Substitutions in an antibody Fv designed against a Nostocales chromosome segregation ATPase

The target was a chromosome segregation ATPase from Nostocales, or possibly one domain of it.

Target sequence: MQTPESEKTQPQITQSVNGNWYLVSVRAKKRDFFLKYLKLAITQNKLQDLIVAIEIPQASVYEDFVLLNLSNFKAARSELQKIENFQSIERQPLNPEQVSRMLGMV

Starting Fv, numbered sequentially along each chain: VH: QVQLQESGPGLVKPSETLSLTCTVSGFSKKLQFLHWVRQAPGKGLEWLGVILSDGLYRYNTPFTSRLTISVDTSKNQFSLKLSSVTAADTAVYYCARSKPPLPFHWGQGTLVTVSS VL: EIVLTQSPDFQSVTPKEKVTITCRASQSVDKFLHWYQQKPDQSPKLLIKHASTLESGIPSRFSGSGSGTDFTLTINSLEAEDAATYYCQQSDSLPRTFGQGTKLEIK

Folding the sequences together gives this model.
Amino acid sequence: MQTPESEKTQPQITQSVNGNWYLVSVRAKKRDFFLKYLKLAITQNKLQDLIVAIEIPQASVYEDFVLLNLSNFKAARSELQKIENFQSIERQPLNPEQVSRMLGMV
Amino acid sequence: QVQLQESGPGLVKPSETLSLTCTVSGFSKKLQFLHWVRQAPGKGLEWLGVILSDGLYRYNTPFTSRLTISVDTSKNQFSLKLSSVTAADTAVYYCARSKPPLPFHWGQGTLVTVSS
Amino acid sequence: EIVLTQSPDFQSVTPKEKVTITCRASQSVDKFLHWYQQKPDQSPKLLIKHASTLESGIPSRFSGSGSGTDFTLTINSLEAEDAATYYCQQSDSLPRTFGQGTKLEIK
């Protein structure tokens, strides 16, 4: 996805991760429950190499969304669909500028 | 109930810019995917592009040089500009909204004719 | 881009018959495939979401099945008001894409 080109260059994400960042939609008002079950599934099924990082945008416009860093989209989507309150994941990765903006790093 | 309504000129001259606005009643404060789709007379549906309510956008490849989609959340509106139009751009233009994973919620459509 | 190919392009059908329309995706869209009905001069109307979930208010003679690349819309016991053009649409990836449409007429 593209951002408006007239804006200033935004700070890059301070964490270095190997995968791409994806926008995940969760059921309204169930983000905390989704995150709880996601973290349990990662531990129980040893998905740390697949679901590499979790970031939670704080602005209210993003309250039904989570950002995930994934090393393999197909494999990760298959696992995510097993998690209660998961709704969807956009296949097109977010670029670093968008991730920084969603996380308030500007 | 959420409703989408397209507005703009129904007639545009060749080489000029087609400009449409979609007004969304009940505009959500949450992130939304705001789409433009068109349908030439007697033809199928063609997705033009999307803008997210935070300003991120993606255009369908054939339109990248001519299309601009913008959003004004303070007015509950998003807009379409298509430059350098020809008769091939004559179509019914639909605005639509989605929140993944949900399918499109469609406006009623507006016919735009490109003619001298 | 994910290409959706519908079959057939056109079908003339006797009332009360079963109609099957297929949609094949050029790569997997998982379950993120939707079916719309469009009548002349109207916006598309959602029938089936996520391959198989019937939208509220849609008659139970409509059903959908499939996942991955092969999807089917079924109309059991066709009614006269079902004469329309039917489109599949994927929401798995950008760009969003539509099938070319299937026009149904009543004999």
């Amino acid at each position: 996805m593209q951002t408006p080109e007239s804006e200033k260059t935004q700070p890059q994400i301070t964490q270095s991760v190997n995968g791409n960042w994806y926008l995940v939609s969760v059921r309204a008002k169930k983000r905390d429950f989704f995150l709880k079950y996601l973290k349990l599934a990662i531990t129980q099924n040893k998905l740390q190499d697949l679901i590499v990082a979790i970031e939670i945008p704080q602005a209210s416009v993003y309250e039904d969304f989570v950002l995930l860093n994934l090393s393999n989209f197909k494999a990760a989507r298959s696992e995510l669909q097993k998690i209660e309150n998961f709704q969807s994941i956009e296949r097109q990765p977010l670029n670093p500028e968008q991730v920084s903006r969603m996380l308030g790093m500007v | 109930q959420v409703q989408l309504q397209e507005s703009g000129p129904g007639l545009v001259k060749p080489s000029e810019t087609l400009s449409l606005t979609c007004t969304v009643s009940g505009f959500s404060k949450k992130l939304q995917f705001l789409h433009w789709v068109r349908q030439a007379p007697g033809k199928g549906l063609e997705w033009l592009g999307v803008i997210l309510s935070d300003g991120l956008y993606r255009y369908n490849t054939p339109f990248t040089s001519r299309l601009t989609i913008s959003v004004d959340t303070s007015k509950n509106q998003f807009s379409l500009k298509l430059s350098s139009v020809t008769a091939a751009d004559t179509a019914v233009y639909y605005c639509a909204r989605s929140k993944p994973p949900l399918p499109f919620h469609w406006g009623q459509g507006t016919l735009v004719t490109v003619s001298s | 881009e994910i290409v959706l190919t519908q079959s057939p392009d056109f079908q003339s059908v006797t009332p009360k018959e079963k109609v099957t329309i297929t949609c094949r995706a050029s790569q997997s869209v998982d379950k993120f495939l939707h079916w719309y009905q469009q009548k002349p001069d109207q916006s598309p109307k959602l029938l089936i979401k996520h391959a198989s979930t019937l939208e509220s208010g849609i008659p139970s003679r409509f059903s959908g099945s499939g996942s991955g690349t092969d999807f089917t819309l079924t109309i059991n016991s066709l009614e006269a008001e079902d004469a329309a053009t039917y489109y599949c649409q994927q929401s798995d990836s950008l760009p969003r894409t539509f099938g070319q449409g299937t026009k149904l007429e009543i004999k």

All structures, and all gains, losses and neutral effects described here, were computed rather than measured.

Round 1. The substitution heavy P100A was made in CDR-H3 of the starting design, the first parent sequence. The proline had rested against target Glu90 and formed a backbone hydrogen bond to target Ser25. The predicted effect was unfavorable for binding. The variant could not be placed reliably on the target, so its contacts were unknown. The proline ring may have held the loop in a shape suited to this surface.

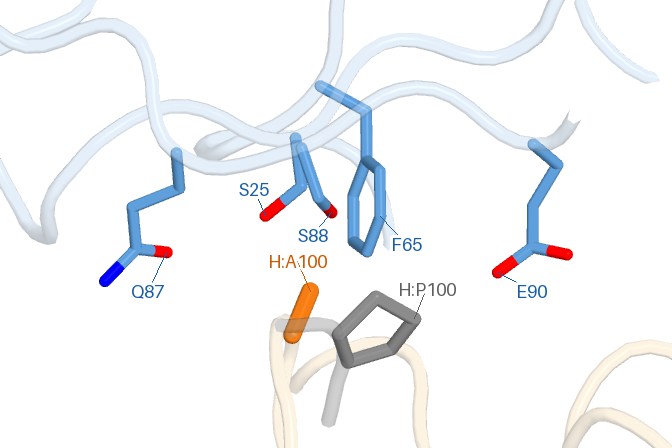
Heavy P100A near target Ser25 and Glu90, with the old side chain in gray, the new one in orange and target residues in blue. Only one of the repeated predictions is pictured each time, with dashes for its possible hydrogen bonds; some don't hold up in repeat predictions, and the text doesn't count them.

Round 2. Light S93Q lengthened a CDR-L3 residue that had lain against target Arg91. In the prediction, the mutant looked like a step backward. Its binding geometry was uncertain, although one possibility is that glutamine was too long for the space beside the arginine.

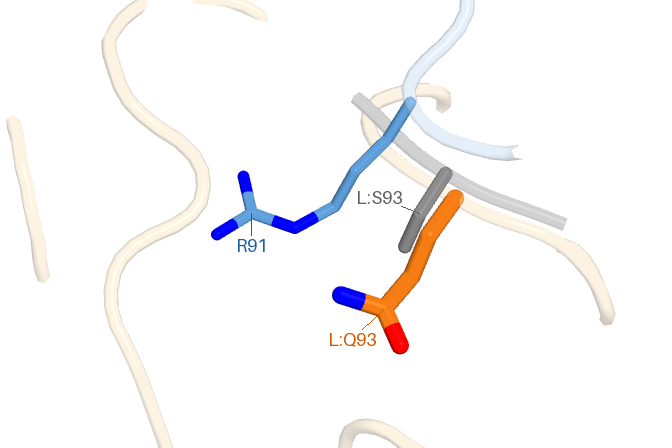
Light S93Q and target Arg91.

Round 3. Light L94K placed a positive charge in CDR-L3, where the leucine had only grazed target Met1 and Glu90. The variant was predicted to bind much less strongly than the parent sequence. No dependable model of the complex emerged, and the leucine's faint contacts did not explain so large a loss. Lysine may have disturbed the loop or the nearby salt bridge between light Arg96 and target Glu90.

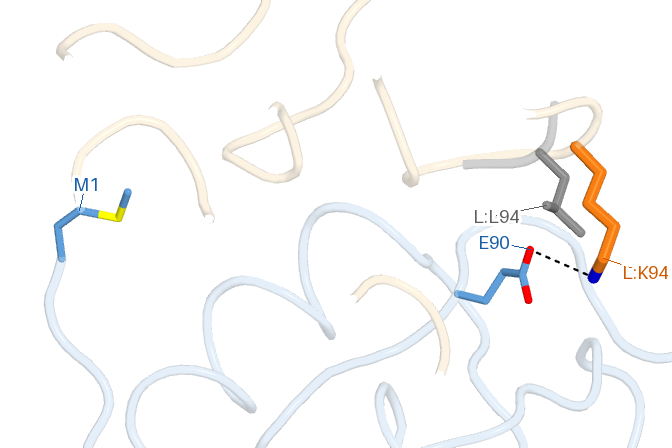
Light L94K with target Met1 and Glu90.

Round 4. Heavy L31F enlarged a CDR-H1 residue that had contacted target Tyr62 and Phe65 and shared a main-chain hydrogen bond with target Val61. The computed effect on binding was neutral, and leucine was retained. Phenylalanine preserved these interactions and added packing against target Leu23 and Val61, but heavy Lys30 lost its close fit with target Glu63 and Asp64. The gain and the loss may have cancelled.

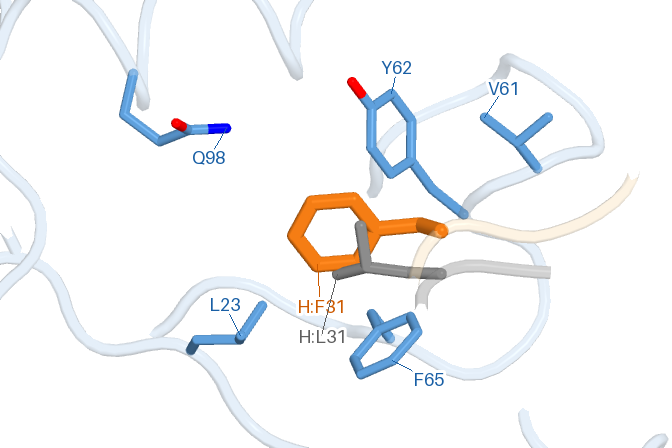
Heavy L31F among target Leu23, Val61, Tyr62 and Phe65.

Round 5. Heavy L56F introduced an aromatic ring into CDR-H2, where the leucine had touched target Met1, Thr3 and Gln98. As modelled, the mutant looked like an improvement, and it became the parent sequence. Phenylalanine kept only the contact with target Gln98. Its flat ring may have fitted that helical surface better, though the contacts alone did not account for the gain.

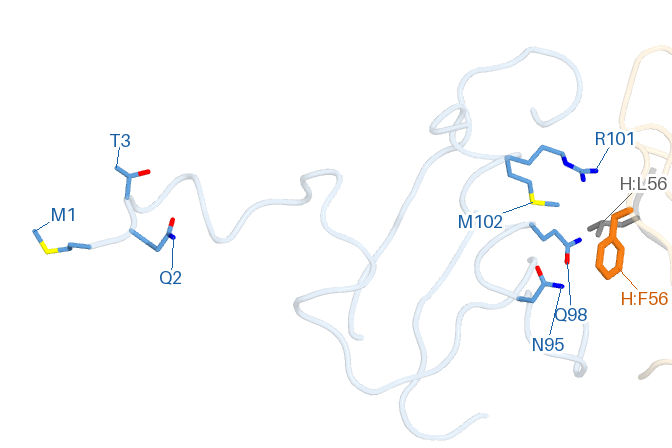
Heavy L56F with target Met1, Thr3, Gln98 and Arg101.

Round 6. Light D92E added a methylene group to the CDR-L3 aspartate that had formed salt bridges with target Arg77 and Arg91. The variant was expected to bind less strongly than the parent sequence. Glutamate maintained the salt bridges and also pressed against target Arg91, so no missing contact explained the decline. The longer, more flexible side chain may have paid a higher conformational cost to reach the same partners.

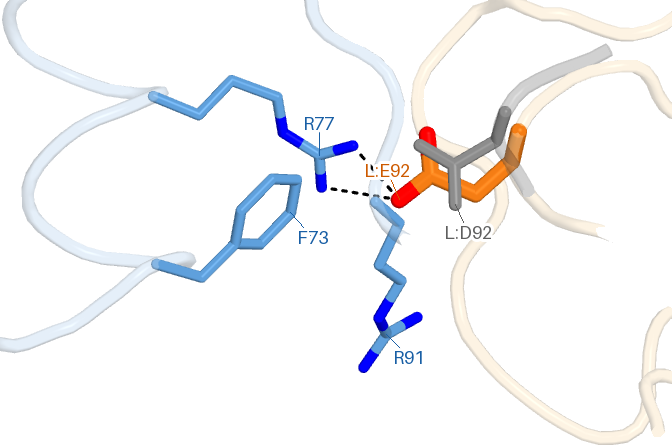
Light D92E with target Phe73, Arg77 and Arg91.

Round 7. Light F32L replaced a CDR-L1 ring that had leaned on target Ser88 with a smaller aliphatic side chain. The predicted effect was favorable for binding, and the substitution was carried forward alongside heavy L56F. Leucine made only marginal contact with target Arg77, too little to explain the benefit. Removing the ring perhaps let neighboring residues settle more comfortably against the target.

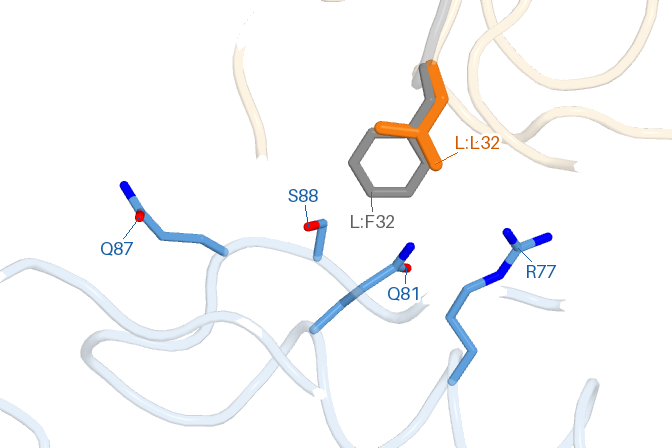
Light F32L near target Arg77, Gln81, Gln87 and Ser88.

Round 8. Heavy F33V shortened a CDR-H1 side chain that had lain across target Leu23 and Glu90. Computationally, the mutant looked like a large step backward. Its position on the target could not be established. Valine was probably too short to cover the strand surface that the ring had reached.

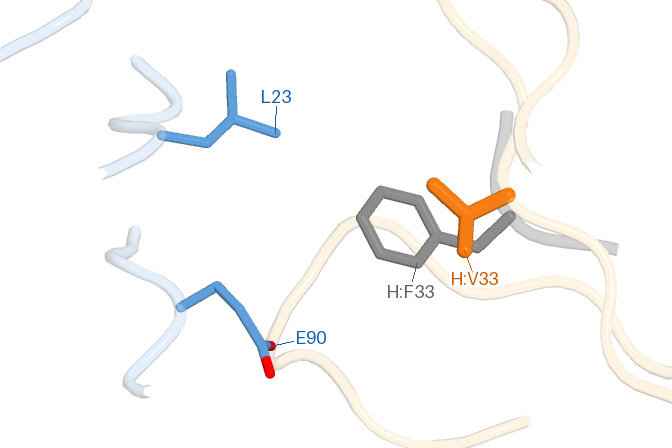
Heavy F33V with target Leu23 and Glu90.

Round 9. Heavy P101H exchanged a CDR-H3 proline that had sat against target Gln87 for histidine. The variant was predicted to bind far less strongly than the parent sequence. The Fv shifted on the target, with histidine contacting target Ser88 and Glu90 and hydrogen bonding to that glutamate and to the backbone of target Ile89. Heavy Leu52 now reached target Tyr62 and Phe65, and heavy Ser53 hydrogen bonded to the same tyrosine. However, heavy Lys30 lost its salt bridge and packing with target Glu63, and heavy Leu31 lost its main-chain bond to target Val61. The new interactions apparently could not make up for loosening CDR-H1.

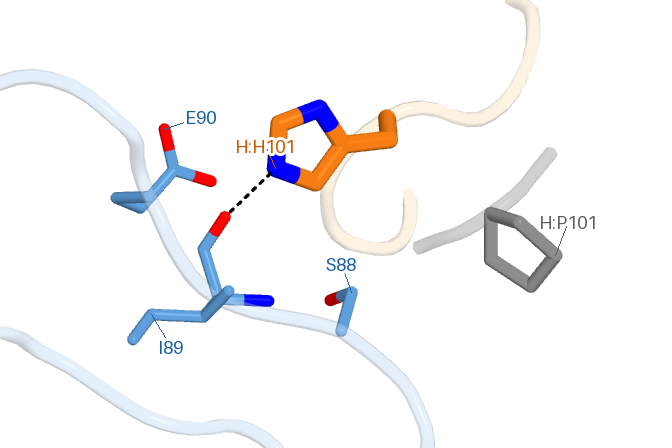
Heavy P101H with target Ser88, Ile89 and Glu90, the old binder superposed on the new pose.

Round 10. Heavy P100K put lysine in place of the CDR-H3 proline whose backbone had hydrogen bonded to target Ser25. The computed effect was strongly unfavorable for binding. Lysine lay along target Ser25 and Glu90 and formed a salt bridge with the latter, but the backbone bond disappeared. Packing was also lost between heavy Lys30 and target Asp64, heavy Phe33 and target Glu90, and light Leu94 and target Gln92. Together with the alanine result, this suggested that the loop shape set by proline mattered more than an added charge pair.

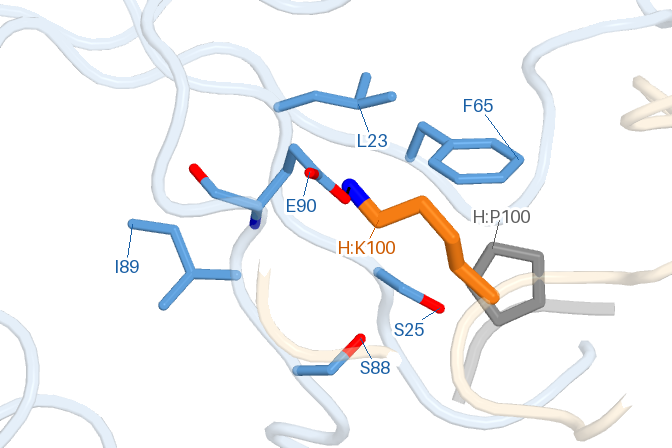
Heavy P100K among target Leu23, Ser25, Phe65 and Glu90.

Round 11. Heavy R58T removed a long, charged CDR-H2 side chain that had rested on target Gln92 and hydrogen bonded to it. In the prediction, the mutant looked neither better nor worse, and arginine was kept. Threonine had no persistent contact with the target, and light Leu94 also parted from target Gln92, while heavy Phe56 gained contacts with target Glu97 and Arg101. Either these changes offset each other or the arginine had contributed little.

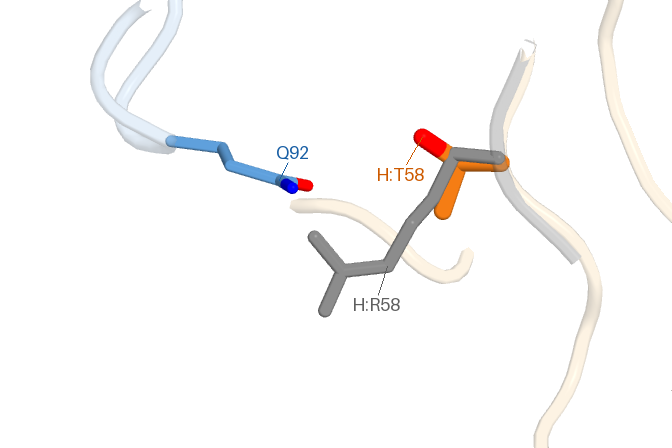
Heavy R58T and target Gln92.

Round 12. Light D92Q placed a neutral amide at the CDR-L3 position where aspartate had paired with target Arg77 and Arg91. The variant was expected to bind much less strongly than the parent sequence. Glutamine contacted and hydrogen bonded to target Arg77, bonded to the backbone of target Ile89, and shared a main-chain hydrogen bond with target Arg91. Light Gln27 also gained a hydrogen bond to target Arg91, but the salt bridges from position 92 were gone. Since glutamate had been less damaging, negative charge appeared to be the main requirement here, with short length a further advantage.

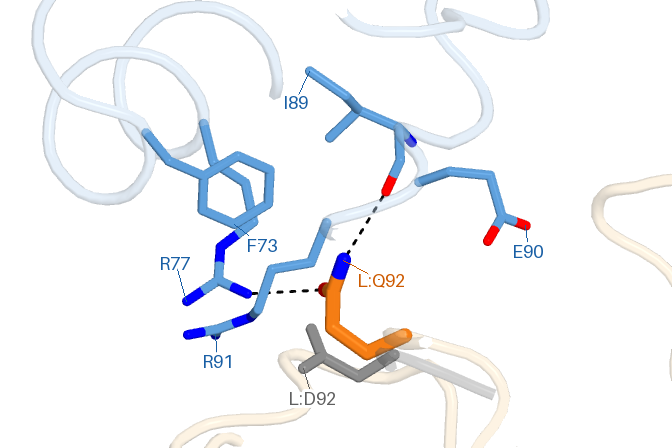
Light D92Q with target Arg77, Ile89 and Arg91.

Round 13. Heavy K29W installed a bulky aromatic group in CDR-H1, where lysine had only brushed target Val61. The predicted effect was unfavorable for binding. Tryptophan made the same glancing contact, so the interface offered no clear explanation. A large hydrophobic group with little target surface to cover may have disturbed the loop.

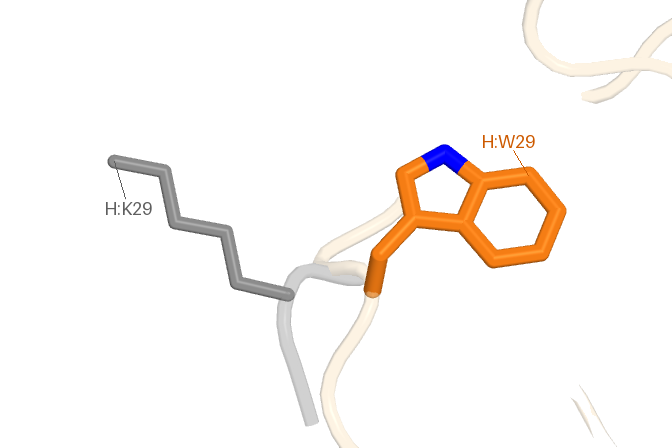
Heavy K29W, with no target residue near enough to be drawn.

Round 14. Light D30L replaced a CDR-L1 aspartate that had hydrogen bonded to target Gln81 with a nonpolar residue of similar shape. As modelled, the mutant looked like a setback. Leucine lay against target Arg77 and Gln81 without the hydrogen bond. Elsewhere, the backbone of light Ser28 gained a hydrogen bond to target Arg91, and light Leu94 lost contact with target Gln92. A carboxylate probably suited this polar, positively charged helix face better than a hydrocarbon did.

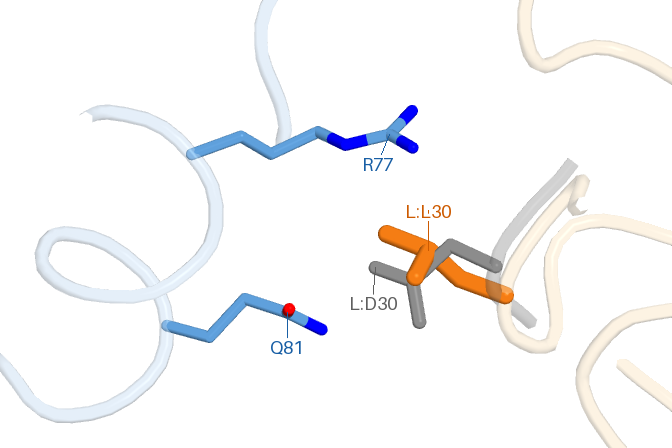
Light D30L beside target Arg77 and Gln81.

Round 15. Heavy Y57T reduced the size of a CDR-H2 residue that had touched target Gln2 and Thr3 in the starting design but had no lasting target contact in the parent sequence. The variant was predicted to bind more strongly than that parent and was adopted. Threonine likewise made no consistent contact, leaving the gain unexplained by the interface. Its β-branched side chain may have supported the local backbone conformation.

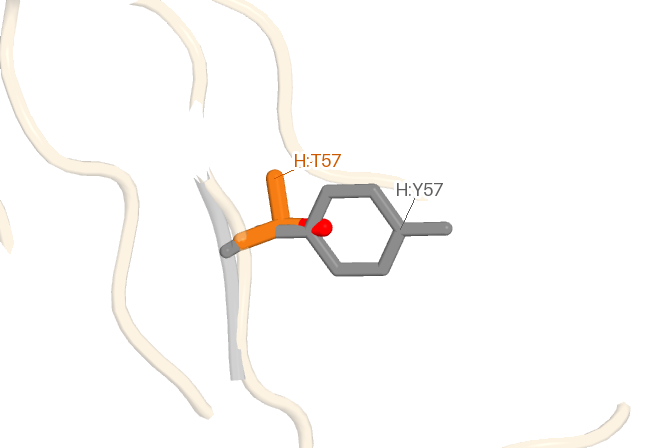
Heavy Y57T, with no target residue within drawing range.

The best design combined heavy L56F, heavy Y57T and light F32L. It was predicted to bind far better than the starting design, and its interface was modelled with confidence.

Final sequence: VH: QVQLQESGPGLVKPSETLSLTCTVSGFSKKLQFLHWVRQAPGKGLEWLGVILSDGFTRYNTPFTSRLTISVDTSKNQFSLKLSSVTAADTAVYYCARSKPPLPFHWGQGTLVTVSS VL: EIVLTQSPDFQSVTPKEKVTITCRASQSVDKLLHWYQQKPDQSPKLLIKHASTLESGIPSRFSGSGSGTDFTLTINSLEAEDAATYYCQQSDSLPRTFGQGTKLEIK

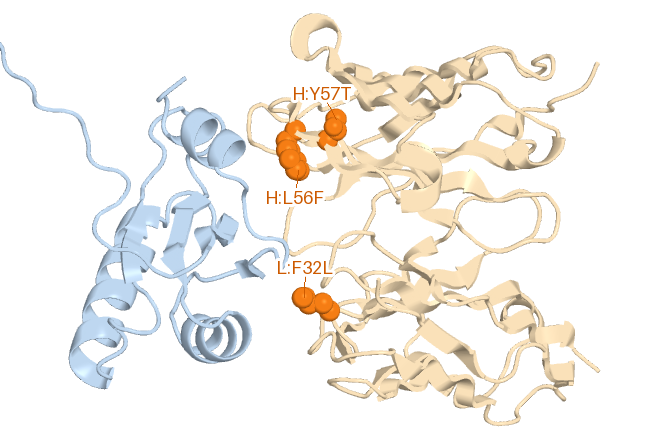
The whole final complex, with the target in pale blue, the binder in pale orange and the side chains that differ from the start as orange spheres.

Overall, the predictions favored acidic light-chain residues opposite the target's arginines. Light position 92 was best served by a short carboxylate bridging target Arg77 and Arg91. Light position 30 also favored aspartate, which in the final model paired with target Arg77 and hydrogen bonded to target Gln81. Further salt bridges joined light Arg96 to target Glu90 and heavy Lys30 to target Glu63 and Asp64, while heavy Asp54 hydrogen bonded to target Tyr62 and Arg101. These last binder positions were not varied, so their importance was inferred from the structure alone.

Against the target's strands, the predictions favored an aromatic ring at heavy 33 and prolines at heavy 100 and 101. Heavy 31 accepted either leucine or phenylalanine beside target Tyr62 and Phe65, and heavy 58 tolerated threonine. Phenylalanine was preferred at heavy 56, facing target Gln98, whereas smaller residues did better than aromatics at light 32 and heavy 57.

The changes to avoid, by these estimates, were removing the light-chain carboxylates, lengthening light Asp92 or Ser93, shrinking heavy Phe33, replacing heavy Pro100 or Pro101, and placing lysine at light 94 or tryptophan at heavy 29. The predictions favored preserving the existing charge pairs and backbone hydrogen bonds over adding new contacts at their expense.